# Nanobody side chains at the surface of BH0430

The target was the BH0430 protein of *Halalkalibacterium halodurans*, represented by a sequence that may cover only one domain. The site comprised several helices and loops, which presented a cluster of aromatic and aliphatic side chains alongside polar and charged patches.

Target sequence: MTTIIFDMDGTLFQTDSVLEGALEKTFDYLRQTDRWQGETPIEQYLAILGAPMHVVWETIMPSASHEERQVADQAFWDFLLEEIRLDHGKLYPNVGKTLEELYQLGYDLYVASNGFMRYLQAIVDHYGFTSYLKDIYGADRFETASKTELVAKLVRDYRIEGGVMVGDRSSDLTAGADAKLVTIGCLYGYGTKDELDSADVLVEDISEIRSIVSQRLENHQKR

The binder was a nanobody (VHH) that met this site through its three complementarity-determining regions (CDRs) and parts of its framework.

Starting nanobody sequence: ELQLVESGGGLVQAGGSLTVSCAASGRISSIDSSGWSRQAPGKERELVAVITRFGVTTYADTVKGRFTISRDNAKNTLYLQMNSLKPEDTAMYYCAAYESPFSPRDYWGQGTQVTVSG

Backbone model:
């Protein structure tokens, strides 16, 4: 009986791998429809990496109306999902192999992410993870206010009696710890080393988790 | 859940200075970005300043050169230093934290009132 819950962005999928392409296509569309003149403001966007898209539009399109920013936002989301489907995104090294190995070994695998379900599903479908995963918990799927609540709901819904939370941000580690899961911090993702200091284990590559999960879940069950 | 509490608002004379603060219940450095927005009576909320977790800052044109956003990671506190205040800066000032660009989750404080007289 072994459960592994993964974050998506910064843990399995390189979110930034699709941003520039989606943004360029968005501004091509805006230029074609006479809503933008000039170059795509990619450097300005990257300077505020991590801001939600509504803040991004306000920052890089300060003269645009609310309606014009909504057009940009809708186009950006459509192009972002298209970039994933066109295989322009990247997983982190060894993600595909590691998920397959864990599935074959009989682990129950889940995704819990603050991302939108449509985004998460597009990634899972494109990379062929659908059959490996028992379920995907995105932020817009339920009325939860935090990653901690989302993970708690997942643990409750599936009656999980121990497991591992794998993520690259402190919100992942907090959610895992609060749910009494073993926490693995991914140094290769978007979080800083200081941010991940509270993890039970740190890894530099996702392939390291197979042995850690086996050992940690066995020891957790004995206690 | 991340909770944000603003403080430091008040009445100030035009040309004066004021600092507002925002205390976070969790690690503010772990949030992808955070910032300040304001809402004047009868107007829509507008973005004032943003700081990323790497310290990159951006400002609305109306405040650039007068306002400075900063963060104290040890105290989990976000600041907005407001100099050369004008009556048009009168507004409720809200602290916000943003988890990621592809997340529906924003966290907002209750706001602190800044009133610029004169």
């Amino acid at each position: 009986m072994t459960t592994i819950i993964f974050d998506m962005d910064g843990t399995l999928f390189q979110t930034d791998s699709v941003l520039e392409g989606a943004l360029e296509k968005t501004f091509d569309y805006l230029r074609q429809t006479d809503r933008w003149q000039g170059e795509t403001p990619i450097e300005q966007y990257l300077a505020i990496l991590g801001a939600p898209m509504h803040v991004v539009w306000e920052t890089i399109m300060p003269s645009a109306s609310h309606e014009e920013r909504q057009v940009a936002d809708q186009a950006f989301w459509d192009f972002l999902l298209e970039e994933i489907r066109l295989d322009h995104g990247k997983l982190y090294p060894n993600v595909g192999k590691t998920l397959e190995e864990l599935y074959q070994l009989g682990y129950d695998l889940y995704v819990a992410s603050n991302g939108f379900m449509r985004y998460l599903q597009a990634i899972v479908d494109h990379y062929g993870f659908t059959s490996y995963l028992k379920d995907i918990y995105g932020a817009d799927r339920f009325e939860t206010a935090s990653k901690t609540e989302l993970v708690a709901k997942l643990v409750r819904d599936y009656r999980i009696e121990g497991g591992v939370m794998v993520g690259d941000r402190s919100s992942d580690l907090t959610a895992g710890a609060d749910a009494k899961l073993v926490t693995i911090g991914c140094l290769y993702g978007y979080g800083t080393k200081d941010e991940l200091d509270s993890a039970d284990v740190l890894v530099e590559d996702i392939s390291e988790i197979r042995s850690i999960v086996s050992q940690r879940l066995e020891n957790h069950q004995k206690r | 859940e991340l909770q944000l509490v603003e403080s430091g608002g008040g009445l100030v004379q035009a040309g004066g200075s004021l600092t507002v603060s925002c205390a976070a219940s969790g690690r503010i450095s772990s949030i992808d970005s955070s910032g300040w927005s304001r809402q004047a009576p009868g107007k829509e909320r507008e973005l004032v300043a943003v700081i990323t977790r790497f310290g990159v800052t951006t400002y609305a044109d109306t405040v650039k050169g007068r306002f400075t956003i900063s963060r104290d990671n040890a105290k989990n506190t976000l600041y907005l230093q407001m100099n050369s205040l004008k009556p048009e800066d009168t507004a409720m000032y809200y602290c916000a934290a943003y988890e990621s660009p592809f997340s529906p989750r924003d966290y907002w404080g209750q706001g602190t009132q800044v009133t610029v007289s004169g």

All structures and binding outcomes described here came from computation, not from experiment. In each trial, a substitution was made in the best design so far, termed the incumbent, and the variant was compared with it. Residues are numbered sequentially along each chain, without an antibody numbering scheme.

## The CDR2 edge and the CDR3 loop

The first trial, Val56Ile in CDR2, left predicted affinity essentially unchanged. Valine lay against Ala47 of the target, and isoleucine did the same without reaching another partner. The extra carbon apparently offered little at this small contact, and the starting design remained the incumbent.

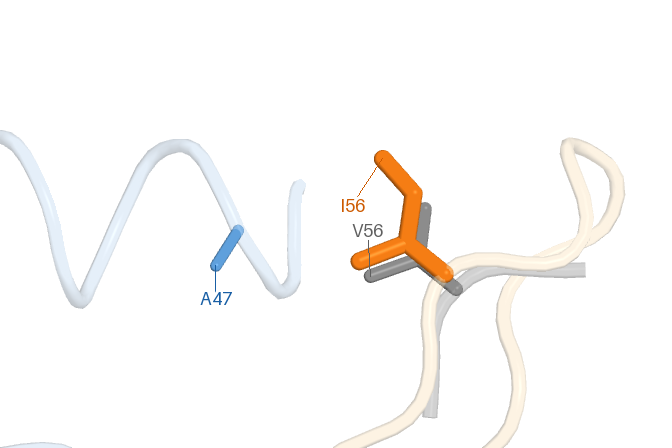
Val56Ile beside target Ala47, with the old side chain in gray, the new one in orange and the target residue in blue. Each close-up shows one of several predicted models, with close polar atoms joined by dashes; the discussion ignores those that don't recur across predictions.

Arg105Gln, in CDR3, ranked lower than the incumbent. The arginine had formed hydrogen bonds with target Asn114 and Thr144, including the backbone of the latter, while resting against Ala139, Ala145 and Ser146. A shorter, neutral glutamine might be unable to span these partners, but the variant could not be placed reliably on the target, so its contacts remained unknown.

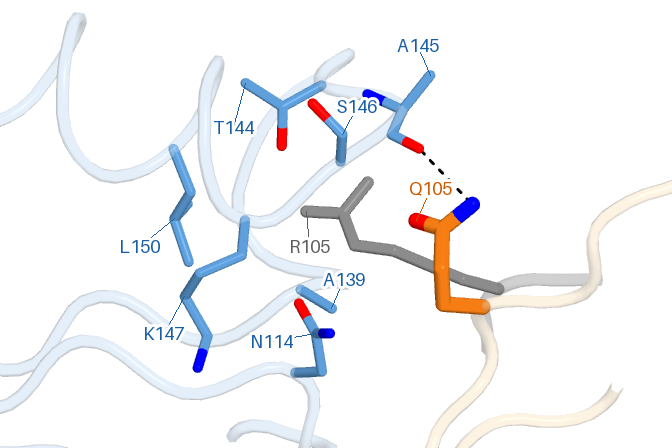
Arg105Gln with target Asn114, Ala139, Thr144, Ala145, Ser146, Lys147 and Leu150.

With Val56Asn, predicted affinity rose, and the variant became the incumbent. Whereas valine had packed against target Ala47, asparagine only grazed it, so the contacts did not explain the gain. Given the neutral result with isoleucine, one possibility was that this peripheral position suited a polar group able to face water.

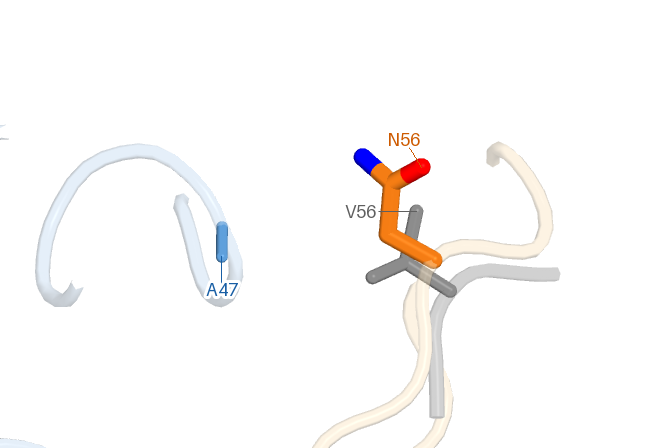
Val56Asn in CDR2, next to target Ala47.

The CDR3 substitution Phe102Gln was expected to reduce affinity greatly. Phenylalanine had occupied a largely hydrophobic pocket formed by target Thr15, Leu19, Met53, Phe76, Trp77, Leu80 and Tyr119. Glutamine kept the backbone hydrogen bond to target Phe116 and added a hydrogen bond to Asp9, but of the pocket residues it packed against only Trp77 and Tyr119. The new bond probably could not repay the lost packing and the cost of burying an amide.

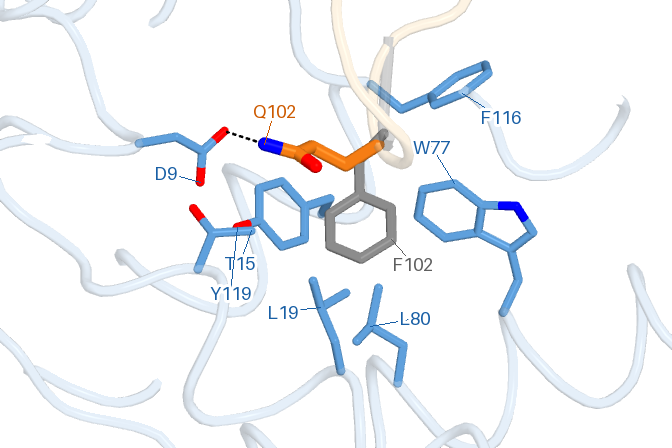
Phe102Gln among target Asp9, Thr15, Leu19, Trp77, Leu80, Phe116 and Tyr119.

At the same position, Phe102Leu ranked higher and was carried forward with Asn56. Leucine preserved the backbone bond to target Phe116 and every pocket contact except Met53. Nearby, binder Pro101 gained packing against target Leu19, while binder Arg105 gained packing against Asn114 and lost a hydrogen bond to the Ala145 backbone. Taken with the glutamine result, this suggested that the pocket favored a hydrophobic occupant without requiring an aromatic ring.

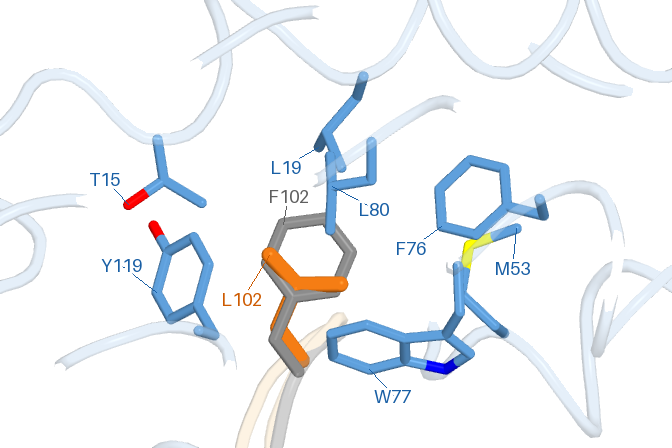
Phe102Leu surrounded by target Thr15, Leu19, Met53, Phe76, Trp77, Leu80 and Tyr119.

## CDR1 and the beginning of CDR3

Predicted affinity fell when Ile31Asp was introduced into CDR1. Isoleucine had made only marginal contact with target Arg169. Aspartate formed a backbone hydrogen bond to that residue, but it also came up against target Glu195. Repulsion between the two carboxylates plausibly outweighed the added bond, and Ile31 was retained.

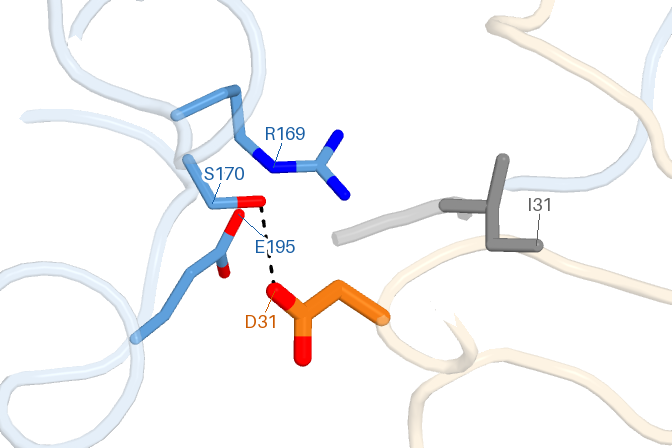
Ile31Asp near target Arg169, Ser170 and Glu195.

Glu99Arg, a charge reversal in CDR3, ranked far below the incumbent. Glutamate had both hydrogen-bonded to and packed against target Asn114, which the new arginine scarcely reached. Binder Arg105 also lost its hydrogen bond and packing with Asn114. The two binder residues thus seemed to engage this asparagine as a unit, which a second positive charge may have disrupted.

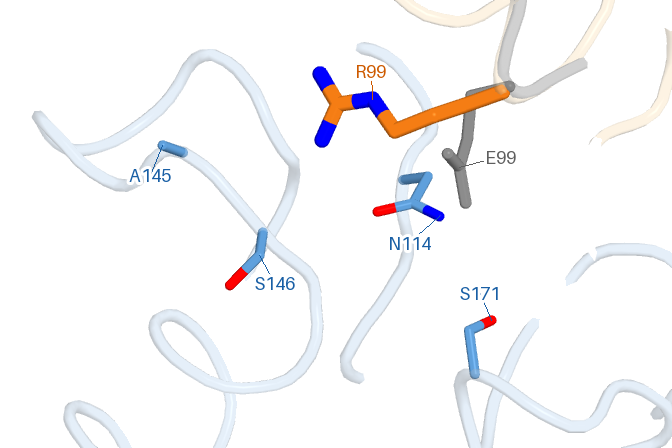
Glu99Arg with target Asn114, Ala145, Ser146 and Ser171.

In CDR1, Ser33Ala was expected to enhance affinity, and it joined the incumbent. Both side chains rested on target Ala51, and the variant gained a hydrogen bond from binder Ser30 to target Ser170. A methyl group may have matched the nonpolar Ala51 better than a hydroxyl did, although that effect could not be separated from the neighboring bond.

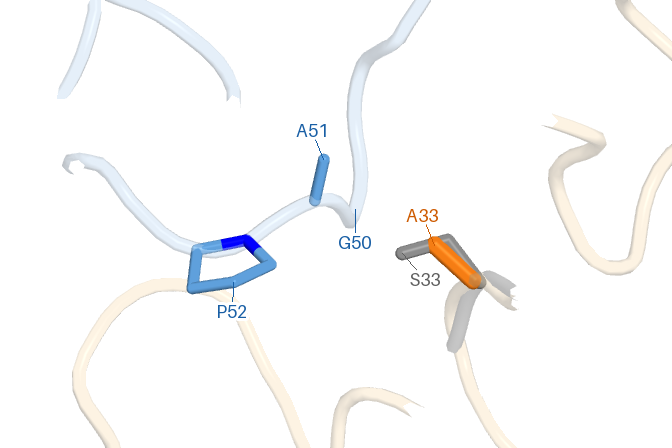
Ser33Ala alongside target Gly50, Ala51 and Pro52.

Tyr98Ala produced a large fall in predicted affinity. This CDR3 tyrosine had covered target Pro52, His54 and Val55, of which alanine reached only Pro52. Elsewhere, backbone hydrogen bonds from binder Leu47 to target Glu58 and from binder Leu102 to target Phe116 disappeared, as did the packing of binder Glu99 against Asn114. Binder Arg105 gained a bond to the target Ala145 backbone, evidently without compensating. The ring appeared both to supply contact surface and to steady its surroundings.

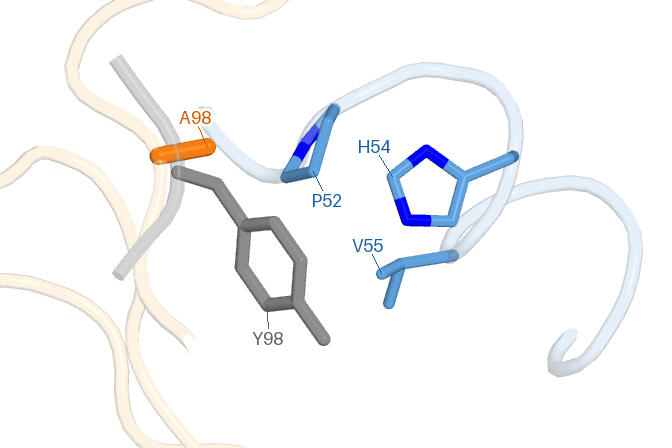
Tyr98Ala facing target Pro52, His54 and Val55.

## CDR3 and CDR2 against the target loops

Arg105Tyr ranked much lower than the incumbent. Tyrosine lay against much the same target surface and kept a hydrogen bond to Thr144, but lacked those to Asn114 and the Thr144 backbone. The binder also lost the bonds from Ser30 to target Ser170 and from Leu102 to target Phe116, along with the packing of Glu99 against Asn114. Since neither glutamine nor tyrosine had matched arginine, its combination of reach, charge and multiple hydrogen-bond donors probably mattered more than bulk.

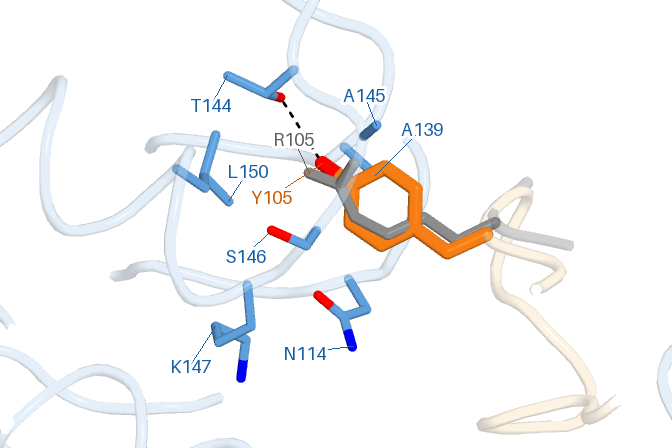
Arg105Tyr amid target Asn114, Ala139, Thr144, Ala145, Ser146, Lys147 and Leu150.

One residue earlier, Pro104Met was expected to reduce affinity. Methionine kept the proline's contacts with target Phe116 and Ala139, added Gly115 and Asp140, and formed a backbone hydrogen bond with Asn114. However, binder Leu102 lost its contact with target Phe76 and its bond to Phe116, and binder Glu99 no longer packed against Asn114. Proline restricts backbone rotation, and the loop shape it supported may have been worth more than the added contacts.

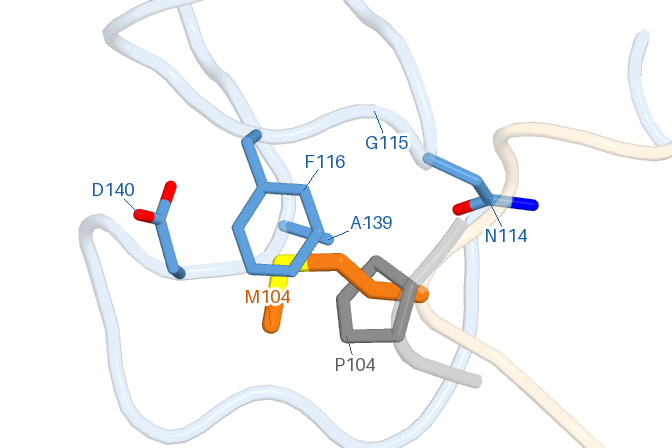
Pro104Met beside target Asn114, Gly115, Phe116, Ala139 and Asp140.

Ser100Trp lowered predicted affinity. Serine had brushed target Gly50 and Pro52, and tryptophan, despite its size, made only glancing contact with Asp9, Thr15 and Tyr190. Binder Asp32 and Pro101 both lost their packing against target Gly50, as did Glu99 against Asn114. New contacts from binder Val50 to target Val55 and from binder Arg105 to the Ala145 backbone did not make up the difference. The indole probably displaced its neighbors without finding a pocket of its own.

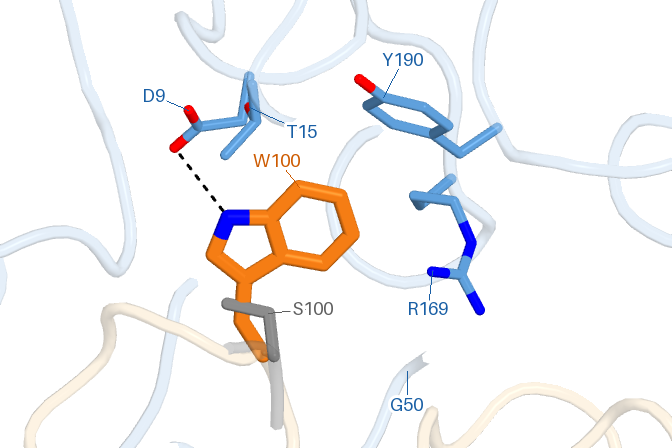
Ser100Trp with target Asp9, Thr15, Gly50, Arg169 and Tyr190.

Ser100Gly ranked higher and became the incumbent. Glycine only skimmed target Gly50, Ala51 and Pro52, while binder Pro104 gained packing against target Asp140 and binder Ser30 lost its bond to Ser170. These changes gave no clear explanation. Glycine's small size and backbone freedom may have let CDR3 settle more comfortably, a reading consistent with the tryptophan result.

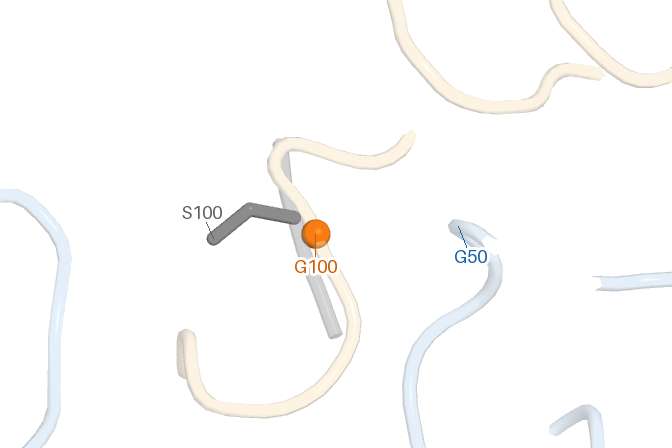
Ser100Gly next to target Gly50.

After Ser103Asp, predicted affinity fell. Serine had hydrogen-bonded to the backbone of target Asn114. Aspartate still packed against that residue but bonded to its side chain instead, while binder Leu102 lost its bond to target Phe116 and binder Pro104 its contact with Asp140. Unlike a hydroxyl, a carboxylate cannot donate a hydrogen bond, which may have forced the loop to shift.

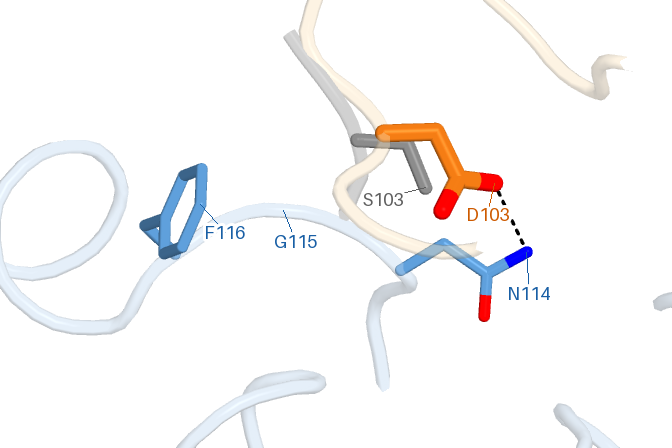
Ser103Asp alongside target Asn114, Gly115 and Phe116.

The CDR2 charge reversal Arg53Glu ranked about level with the incumbent and was not adopted. Arginine had hydrogen-bonded to the backbone of target Tyr190 while lying near the like-charged Arg169. Glutamate formed a salt bridge with target Arg169, but gave up the Tyr190 bond and approached Glu195. On this patch of mixed charge, either residue seemed to pair an attraction with a repulsion.

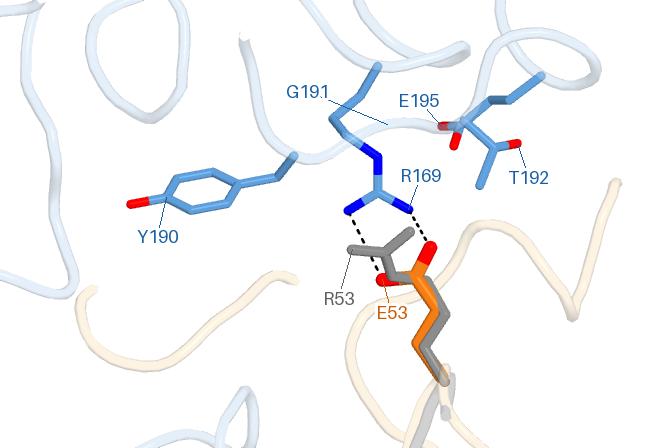
Arg53Glu near target Arg169, Tyr190, Gly191, Thr192 and Glu195.

## The interface as a whole

The best design overall carried Ser33Ala/Val56Asn/Ser100Gly/Phe102Leu. It ranked far higher than the starting nanobody, and its interface was predicted with confidence.

Final nanobody sequence: ELQLVESGGGLVQAGGSLTVSCAASGRISSIDASGWSRQAPGKERELVAVITRFGNTTYADTVKGRFTISRDNAKNTLYLQMNSLKPEDTAMYYCAAYEGPLSPRDYWGQGTQVTVSG

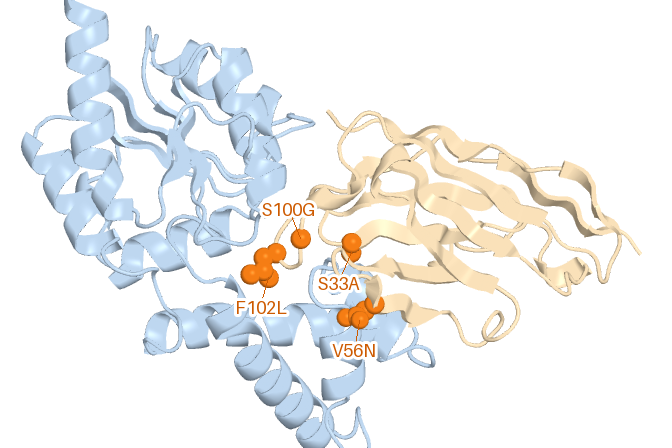
The final complex, with the target in pale blue, the binder in pale orange and the side chains that differ from the start as orange spheres.

The predictions favored an interface carried mainly by CDR3. At binder position 102, they called for a hydrophobic side chain in the pocket around target Trp77, with leucine ahead of phenylalanine. They also favored the broad ring of Tyr98 over target Pro52 and Val55, and the hydrogen bonds of Glu99, Ser103 and Arg105 around target Asn114. Glycine at 100 and proline at 104 were preferred, probably for loop shape. Outside CDR3, a small nonpolar residue suited position 33 and a polar asparagine suited 56, while 53 accepted either charge.

The changes to avoid, by the same predictions, were a polar amide at 102, truncation at 98, bulk at 100, a positive charge at 99, aspartate at 31 or 103, and the tested replacements of Pro104 and Arg105. Several lower-ranking variants lost the backbone bond between binder Leu102 and target Phe116 through a substitution elsewhere, so a new side chain was best judged by what happened to the surrounding contacts as well as by those it made itself.